Substitutions in a minibinder against an ester cyclase

The target is an ester cyclase from an unclassified Haladaptatus.

Target sequence: MASKATRPLESNADIVRALWETGTYGDYSLVDQYVADDYVEHSAFESEPIRGRDGFRANIEEMRAAFSDIDLTIEDIFAAGDEVALRWRLNAKHTGDLRGIAPTNKPVEISGIEIDRFEDGKVVEAWNQFDSLGMLQQMGALPDEMGS

Starting binder sequence: GDDDDDDDDDLRAELRALIRRLLMIFGMPPDQIEEVMKEIVEEEGEEAAGNKEKAIAILEKAISFFQANGLPRVFVEYLKEVLEQVKQMQ

The two are predicted to dock like this:
Amino acid sequence: MASKATRPLESNADIVRALWETGTYGDYSLVDQYVADDYVEHSAFESEPIRGRDGFRANIEEMRAAFSDIDLTIEDIFAAGDEVALRWRLNAKHTGDLRGIAPTNKPVEISGIEIDRFEDGKVVEAWNQFDSLGMLQQMGALPDEMGS
Amino acid sequence: GDDDDDDDDDLRAELRALIRRLLMIFGMPPDQIEEVMKEIVEEEGEEAAGNKEKAIAILEKAISFFQANGLPRVFVEYLKEVLEQVKQMQ
């Protein structure tokens, strides 16, 4: 028997952790297996929900195009029923375009919470909140004080 | 002018740029952004207002629009802080 067989991820929390720890660094190998085709992500920072596996990947690619030296920390992760809550922190450097904001080369530290809802071992819906204003201010994209 | 007293025009320009940037980061299409900016800035009731009062009106309309259209609460709170700063200006 080949010793290269991979074990299935055993819990929804394990799945969320694996998706974040691979996807954040550009490894999307788990997406087809663990993200539903009709996935929807709600963020107060977005005008429209992020949709589907393509949307899941594209959202992460936007982050990775804008930021380098990415260092993810998962602070807490909890599962209850069909939901997983995750508290996360990301350290990075703003080295690429972010929605028309030219690279500033400034460091950023961003933290947030995501809730993921599961059906049949796949993430079907997510709610993500993070300090987007703090991020923009750390980058120098929005002033702390008018008239400076 | 010899002094180029455009500080008040600079403030309103800064506010419009700030509001546009928030709408852009939210992901609003450019055509919609310009429609929103027209509504925030172009009101008939501003004909006699001073520059500070015009800046306050821009911010109050932006805050109202953001609240009514479900833009992020942190953007609304940020604009409220900016509004307080503008009210404190000489």

Every structure and binding outcome here is predicted from a model of the interface, not measured.

1. Which is predicted to bind more tightly, the R21Y variant or the starting design? The starting design, which remains the parent, meaning the best design so far. R21, in binder helix 1, rests against target A141. With tyrosine there, the binder cannot be placed reliably, perhaps because a rigid ring fits less readily than a flexible arginine.

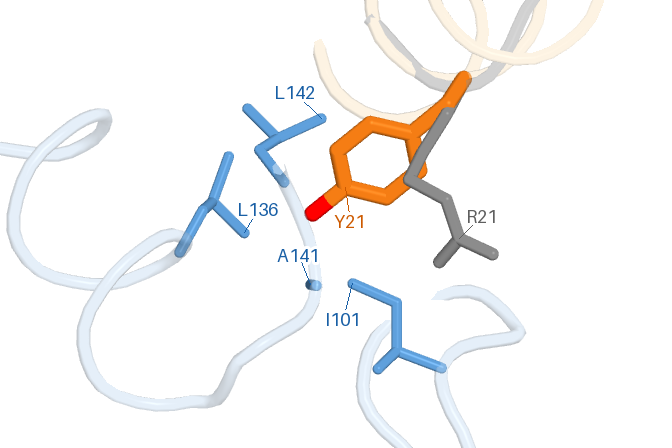
R21Y overlaid on the parent's pose near target I101, L136, A141 and L142, with the old side chain gray, the new one orange and target residues blue. Dashes in these pictures mark polar contacts in a single prediction; some don't hold up in repeat predictions, and the text doesn't count them.

2. Does V74E strengthen predicted binding? Yes, and the variant becomes the parent. In binder helix 4, V74 only grazes target S132 and L133. The longer glutamate packs against L133, and neighboring binder F75 gains contact with target S132 and L136. The added packing may outweigh the cost of bringing a negative charge near target D131.

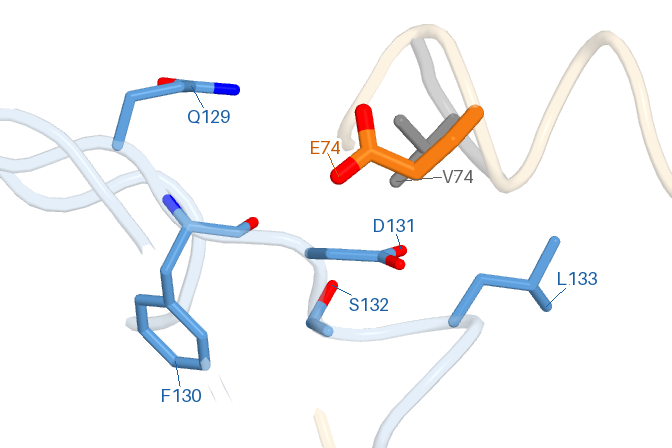
V74E beside target Q129, D131, S132 and L133.

3. Weaker or stronger: the binder with E14K, L18Q and M24F? Much weaker, by prediction. In the parent's helix 1, E14 touches target M146, L18 skims target L142, P143 and M146, and M24 brushes target R99 and G100. The variant has no dependable pose. A polar glutamine may suit that nonpolar patch poorly, but its effect is not isolated.

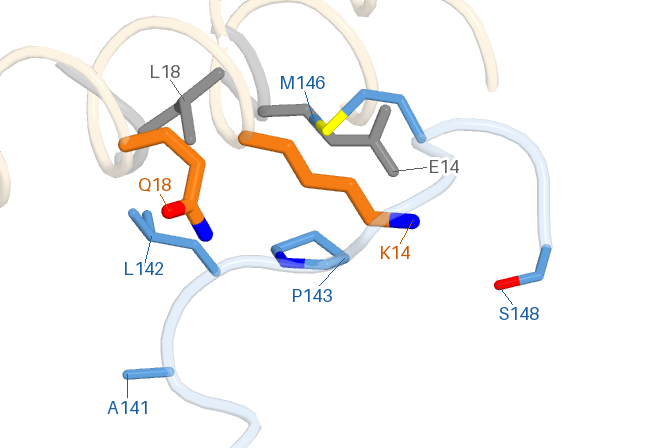
L18Q and E14K near target L142, P143 and M146.

4. Do E14A, R21Y and M24I raise predicted binding? They don't; they lower it sharply. The parent's E14 meets target M146, while its R21 packs against target A141 and hydrogen-bonds to that residue's backbone. Binder M24 makes only slight contact. The variant's placement is uncertain. R21Y is a plausible contributor, since it also hurts on its own in step 1.

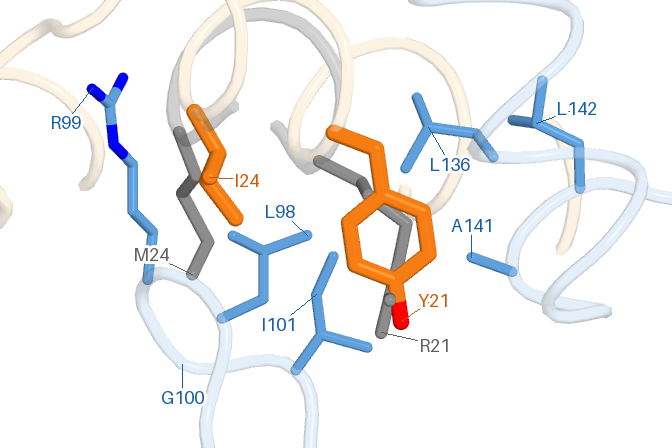
R21Y and M24I near target R99, G100, I101 and A141.

5. How should the variant with E46M and V82F rank against the parent? Level in predicted binding, so neither substitution is kept. Binder loop position 46 makes no lasting target contact with either side chain. In helix 4, phenylalanine extends V82's contact with target M146 to P143 and E145, but binder R21 stops packing against target A141. The gain and loss may cancel.

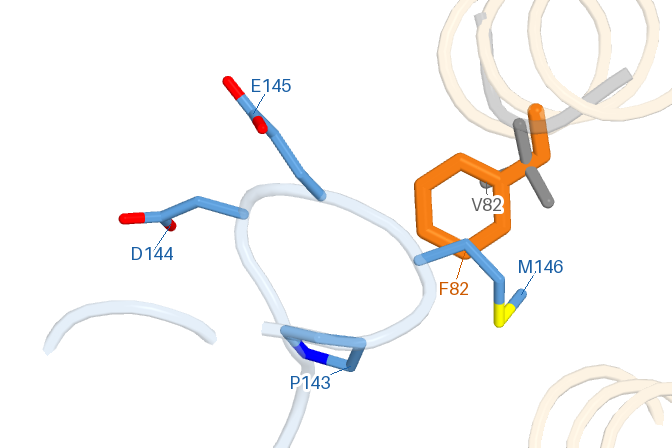
V82F beside target P143, E145 and M146.

6. Is the variant with L15Q, M28L and F75Y predicted to be the better binder? No, it is predicted to be far worse. In the parent, L15 touches target M146, loop residue M28 grazes target S47, and F75 lies against target S132, L133 and L136. No reliable complex emerges for the variant. Adding polar groups at two hydrophobic contacts could be responsible.

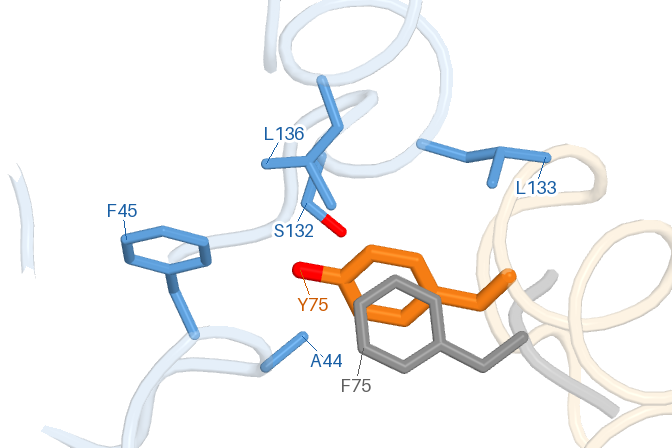
F75Y overlaid on the parent's pose near target F45, S132, L133 and L136.

7. Which is expected to bind more tightly, the parent or the variant with M24R, I25V and V41A? The variant, and all three substitutions carry forward. R24 packs against target R99, which M24 only brushes. The smaller V25 gives up target I101 but keeps F45, L136 and its own backbone hydrogen bond to R99. Binder L22 loses target L142, and position 41, in helix 2, stays out of the interface. The new R24 contact may help, though it is not tested alone.

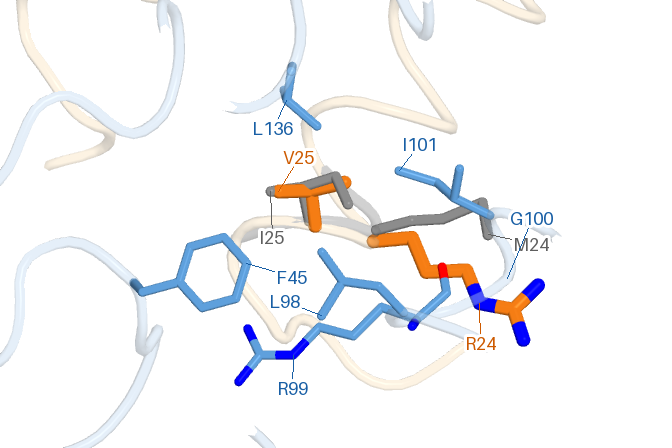
I25V and M24R near target F45, R99, I101 and L136.

8. Does R21E strengthen modelled binding? No, binding gets much weaker. The parent's R21 lies against target I101 and A141 and hydrogen-bonds to the A141 backbone, whereas the variant cannot be positioned with confidence. Glutamate is shorter and cannot donate that bond. Together with R21Y, this suggests a need for arginine's flexible reach and donor groups.

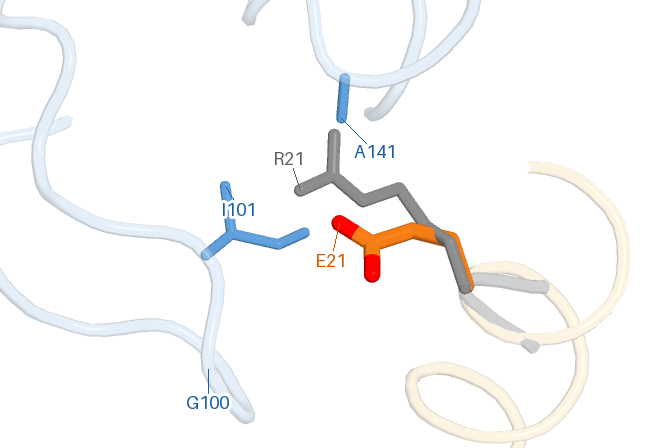
R21E near target G100, I101 and A141.

9. Weaker or stronger: the binder with V82W? Neither, by prediction, so the parent stays. Tryptophan adds target P143 to valine's M146 contact. Binder R21 and L22 gain target L142, and binder Q85 gains packing with M146. In return, binder E14 loses a hydrogen bond to the target G147 backbone, L15 loses target M146, and F75 loses target S132. The large ring seems mainly to redistribute contacts.

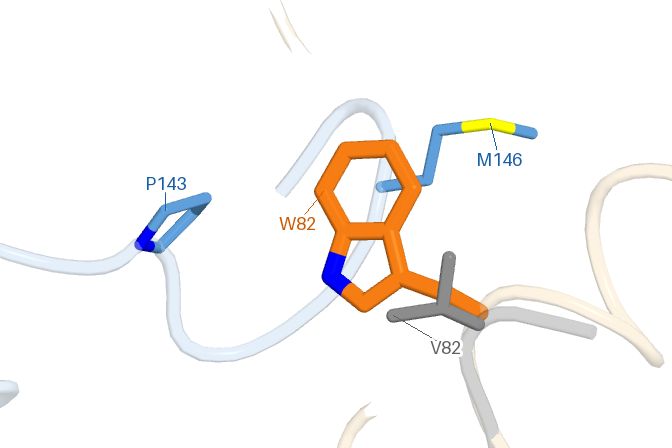
V82W beside target P143 and M146.

10. Do E42K, E81R and V82W raise predicted binding? They do, giving a new parent. W82 covers target P143, E145 and M146, R81 just reaches target L133, and loop residue K42 makes no steady contact. Binder L18 and L22 gain target L142, and F26 gains target F45 but loses its backbone-to-backbone bond with target S47. Binder L15 and V25 lose target M146 and L136, respectively. Since V82W alone is neutral, the charge reversals probably contribute, perhaps by easing repulsion from this acidic target.

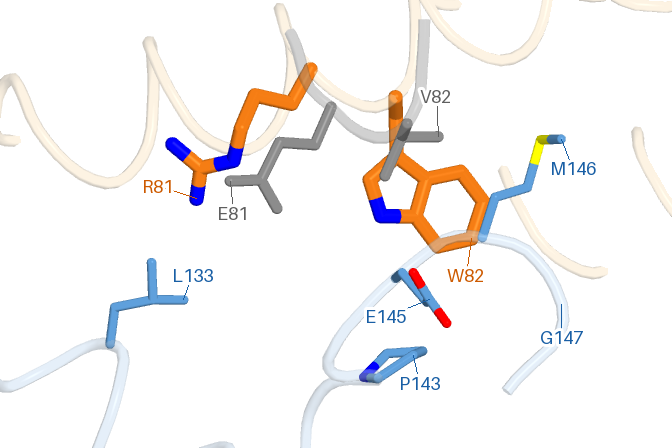
V82W and E81R near target L133, P143, E145 and M146.

11. How should the variant with F26H, E74P and Y78H rank against the parent? Far below it in predicted binding. The parent's F26 meets target F45 and E46, and its E74 hydrogen-bonds to target S132. Its Y78 lies against target L133 and L142 and bonds to the P143 backbone. The variant has no trustworthy pose. Histidines offer less hydrophobic surface and proline can distort helix 4, so any of the three could be at fault.

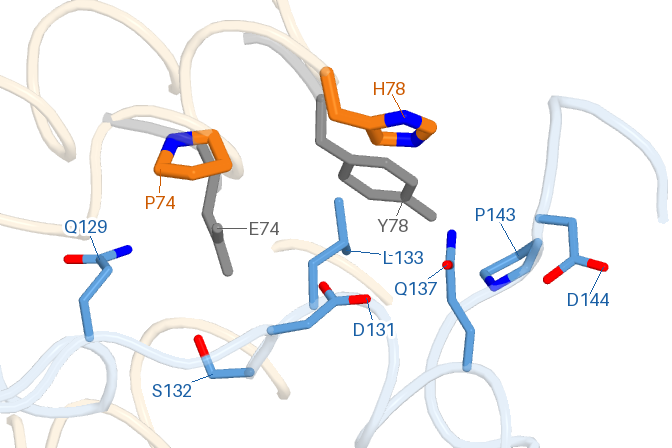
Y78H and E74P overlaid on the parent's pose near target S132, L133 and P143.

12. Is the E14D variant predicted to be the better binder? No, it is predicted to be comparable, and it is not kept. In this parent, E14 only skims target P143 and G147, and the shorter aspartate makes no stable contact. There appears to be little to lose here.

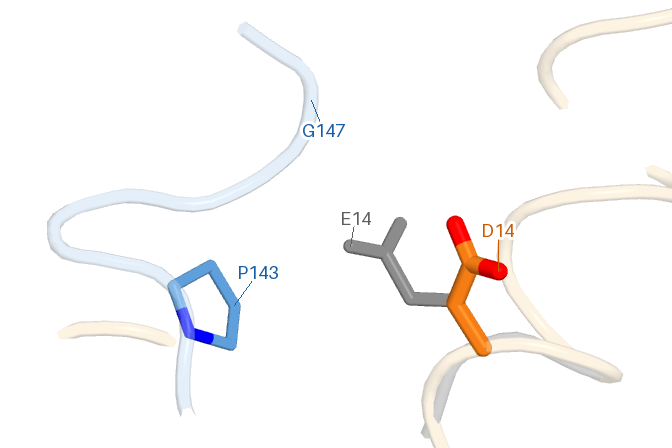
E14D near target P143 and G147.

13. Which is predicted to bind more tightly, the parent or the variant with L11Y, E14D and E74S? The parent. Binder position 11 touches target M146 either way, and E14D alone is neutral. S74 keeps target L133 but lacks glutamate's hydrogen bond to S132, while binder F75 loses target L142. These losses may outweigh new contacts from binder V25, F26 and V86, although a cost from L11Y cannot be excluded.

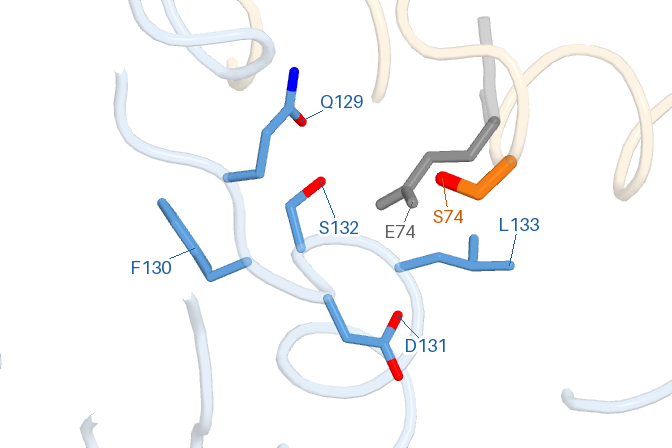
E74S beside target Q129, D131, S132 and L133.

14. Do N69S, E74Y and F75M strengthen predicted binding? No, they weaken it greatly. F75 sits against target S132, L133, L136 and L142, whereas M75 holds no steady contact. Y74 packs against S132 and L133 without the hydrogen bond, and S69, in helix 3, loses a faint touch on target S47. Binder L18, R21 and R24 also lose packing, though V25 and Q85 gain some. Removing the F75 ring is a likely cause, but it is not isolated.

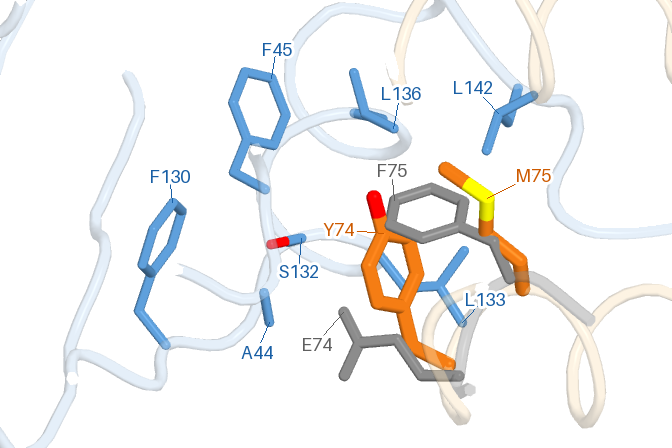
E74Y and F75M near target S132, L133, L136 and L142.

15. Weaker or stronger: the binder with G1S and L71I? Stronger, by prediction, and both substitutions are kept. Binder position 1 has no steady target contact before or after. Loop residue I71 now grazes target S47, and binder F26 gains packing there too. Isoleucine's different branching may help seat this edge, but such small contact changes explain the result only in part.

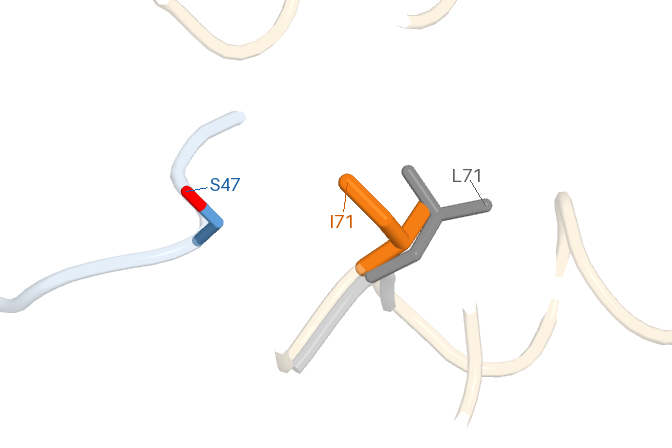
L71I beside target S47.

16. Does E47P raise predicted binding? It doesn't; binding is flat, and the parent stays. Neither glutamate nor proline at this binder loop position holds a contact with the target, and the loop apparently tolerates proline's restricted backbone.

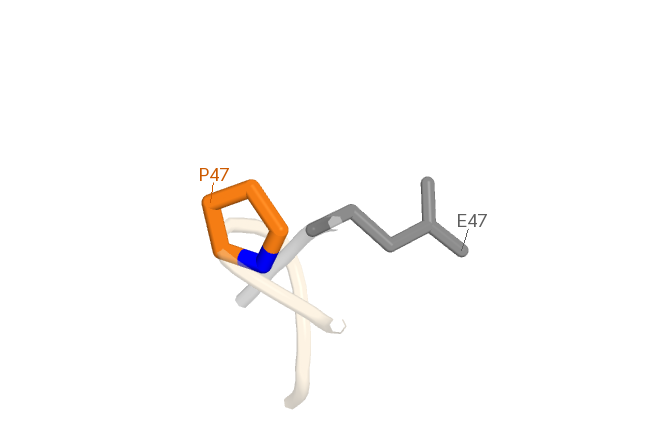
E47P in the binder, with no target residue close enough to draw.

17. How should the variant with F26L, Y78F and M89L rank against the parent? Far below it in predicted binding. The parent's F26 spans target F45, E46 and S47, and its M89 touches target M146. Its Y78 packs against target L133, L142 and P143 and hydrogen-bonds to the P143 backbone. The variant cannot be placed reliably. Losing the F26 ring or the Y78 hydroxyl could explain this, but the three effects cannot be separated.

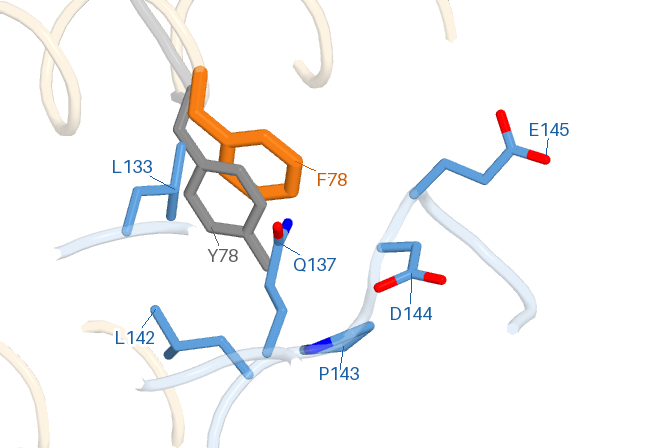
Y78F overlaid on the parent's pose near target L133, L142 and P143.

The best design comes from step 15 and carries G1S, M24R, I25V, V41A, E42K, L71I, V74E, E81R and V82W. It is predicted to bind far better than the starting design, with a confidently modelled interface.

Final binder sequence: SDDDDDDDDDLRAELRALIRRLLRVFGMPPDQIEEVMKEIAKEEGEEAAGNKEKAIAILEKAISFFQANGIPREFVEYLKRWLEQVKQMQ

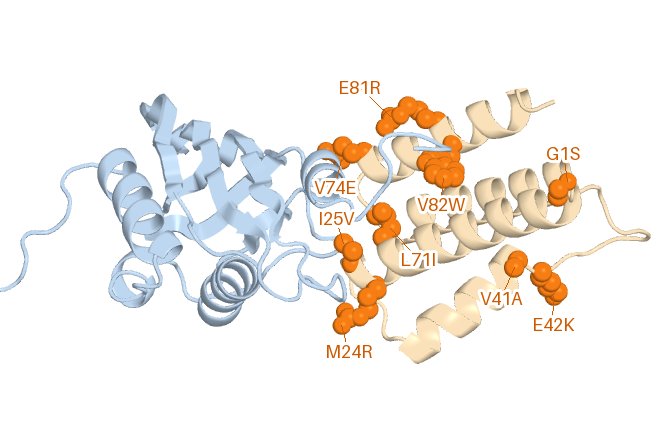
The final complex, with the target pale blue, the binder pale orange and side chains that differ from the start as orange spheres.

The predictions favor a binder that presents helices 1 and 4 to a largely hydrophobic target surface. On helix 1, they favor leucines at 18 and 22 against target L142, and arginine at 21 reaching target I101 and the A141 backbone. Binder R24, V25 and F26 provide a long side chain against target R99, a small hydrophobic one against target F45, and an aromatic ring along target F45 to S47.

On helix 4, they favor glutamate at 74, whose modelled hydrogen bond goes to target S132 in an earlier parent and Q129 in the final design. Phenylalanine at 75 covers target L133, L136 and L142, and tyrosine at 78 combines packing with a bond to the target P143 backbone. Binder position 82 accepts valine or an aromatic ring, joining L11, Q85 and M89 around target M146. Less negative charge outside the main contacts may also help.

The predictions argue against tyrosine or glutamate at binder position 21. Less certainly, because these substitutions come in groups, they also disfavor polar residues at 15 and 18, proline, serine or tyrosine at 74, and the replacements tried at F26, F75 and Y78.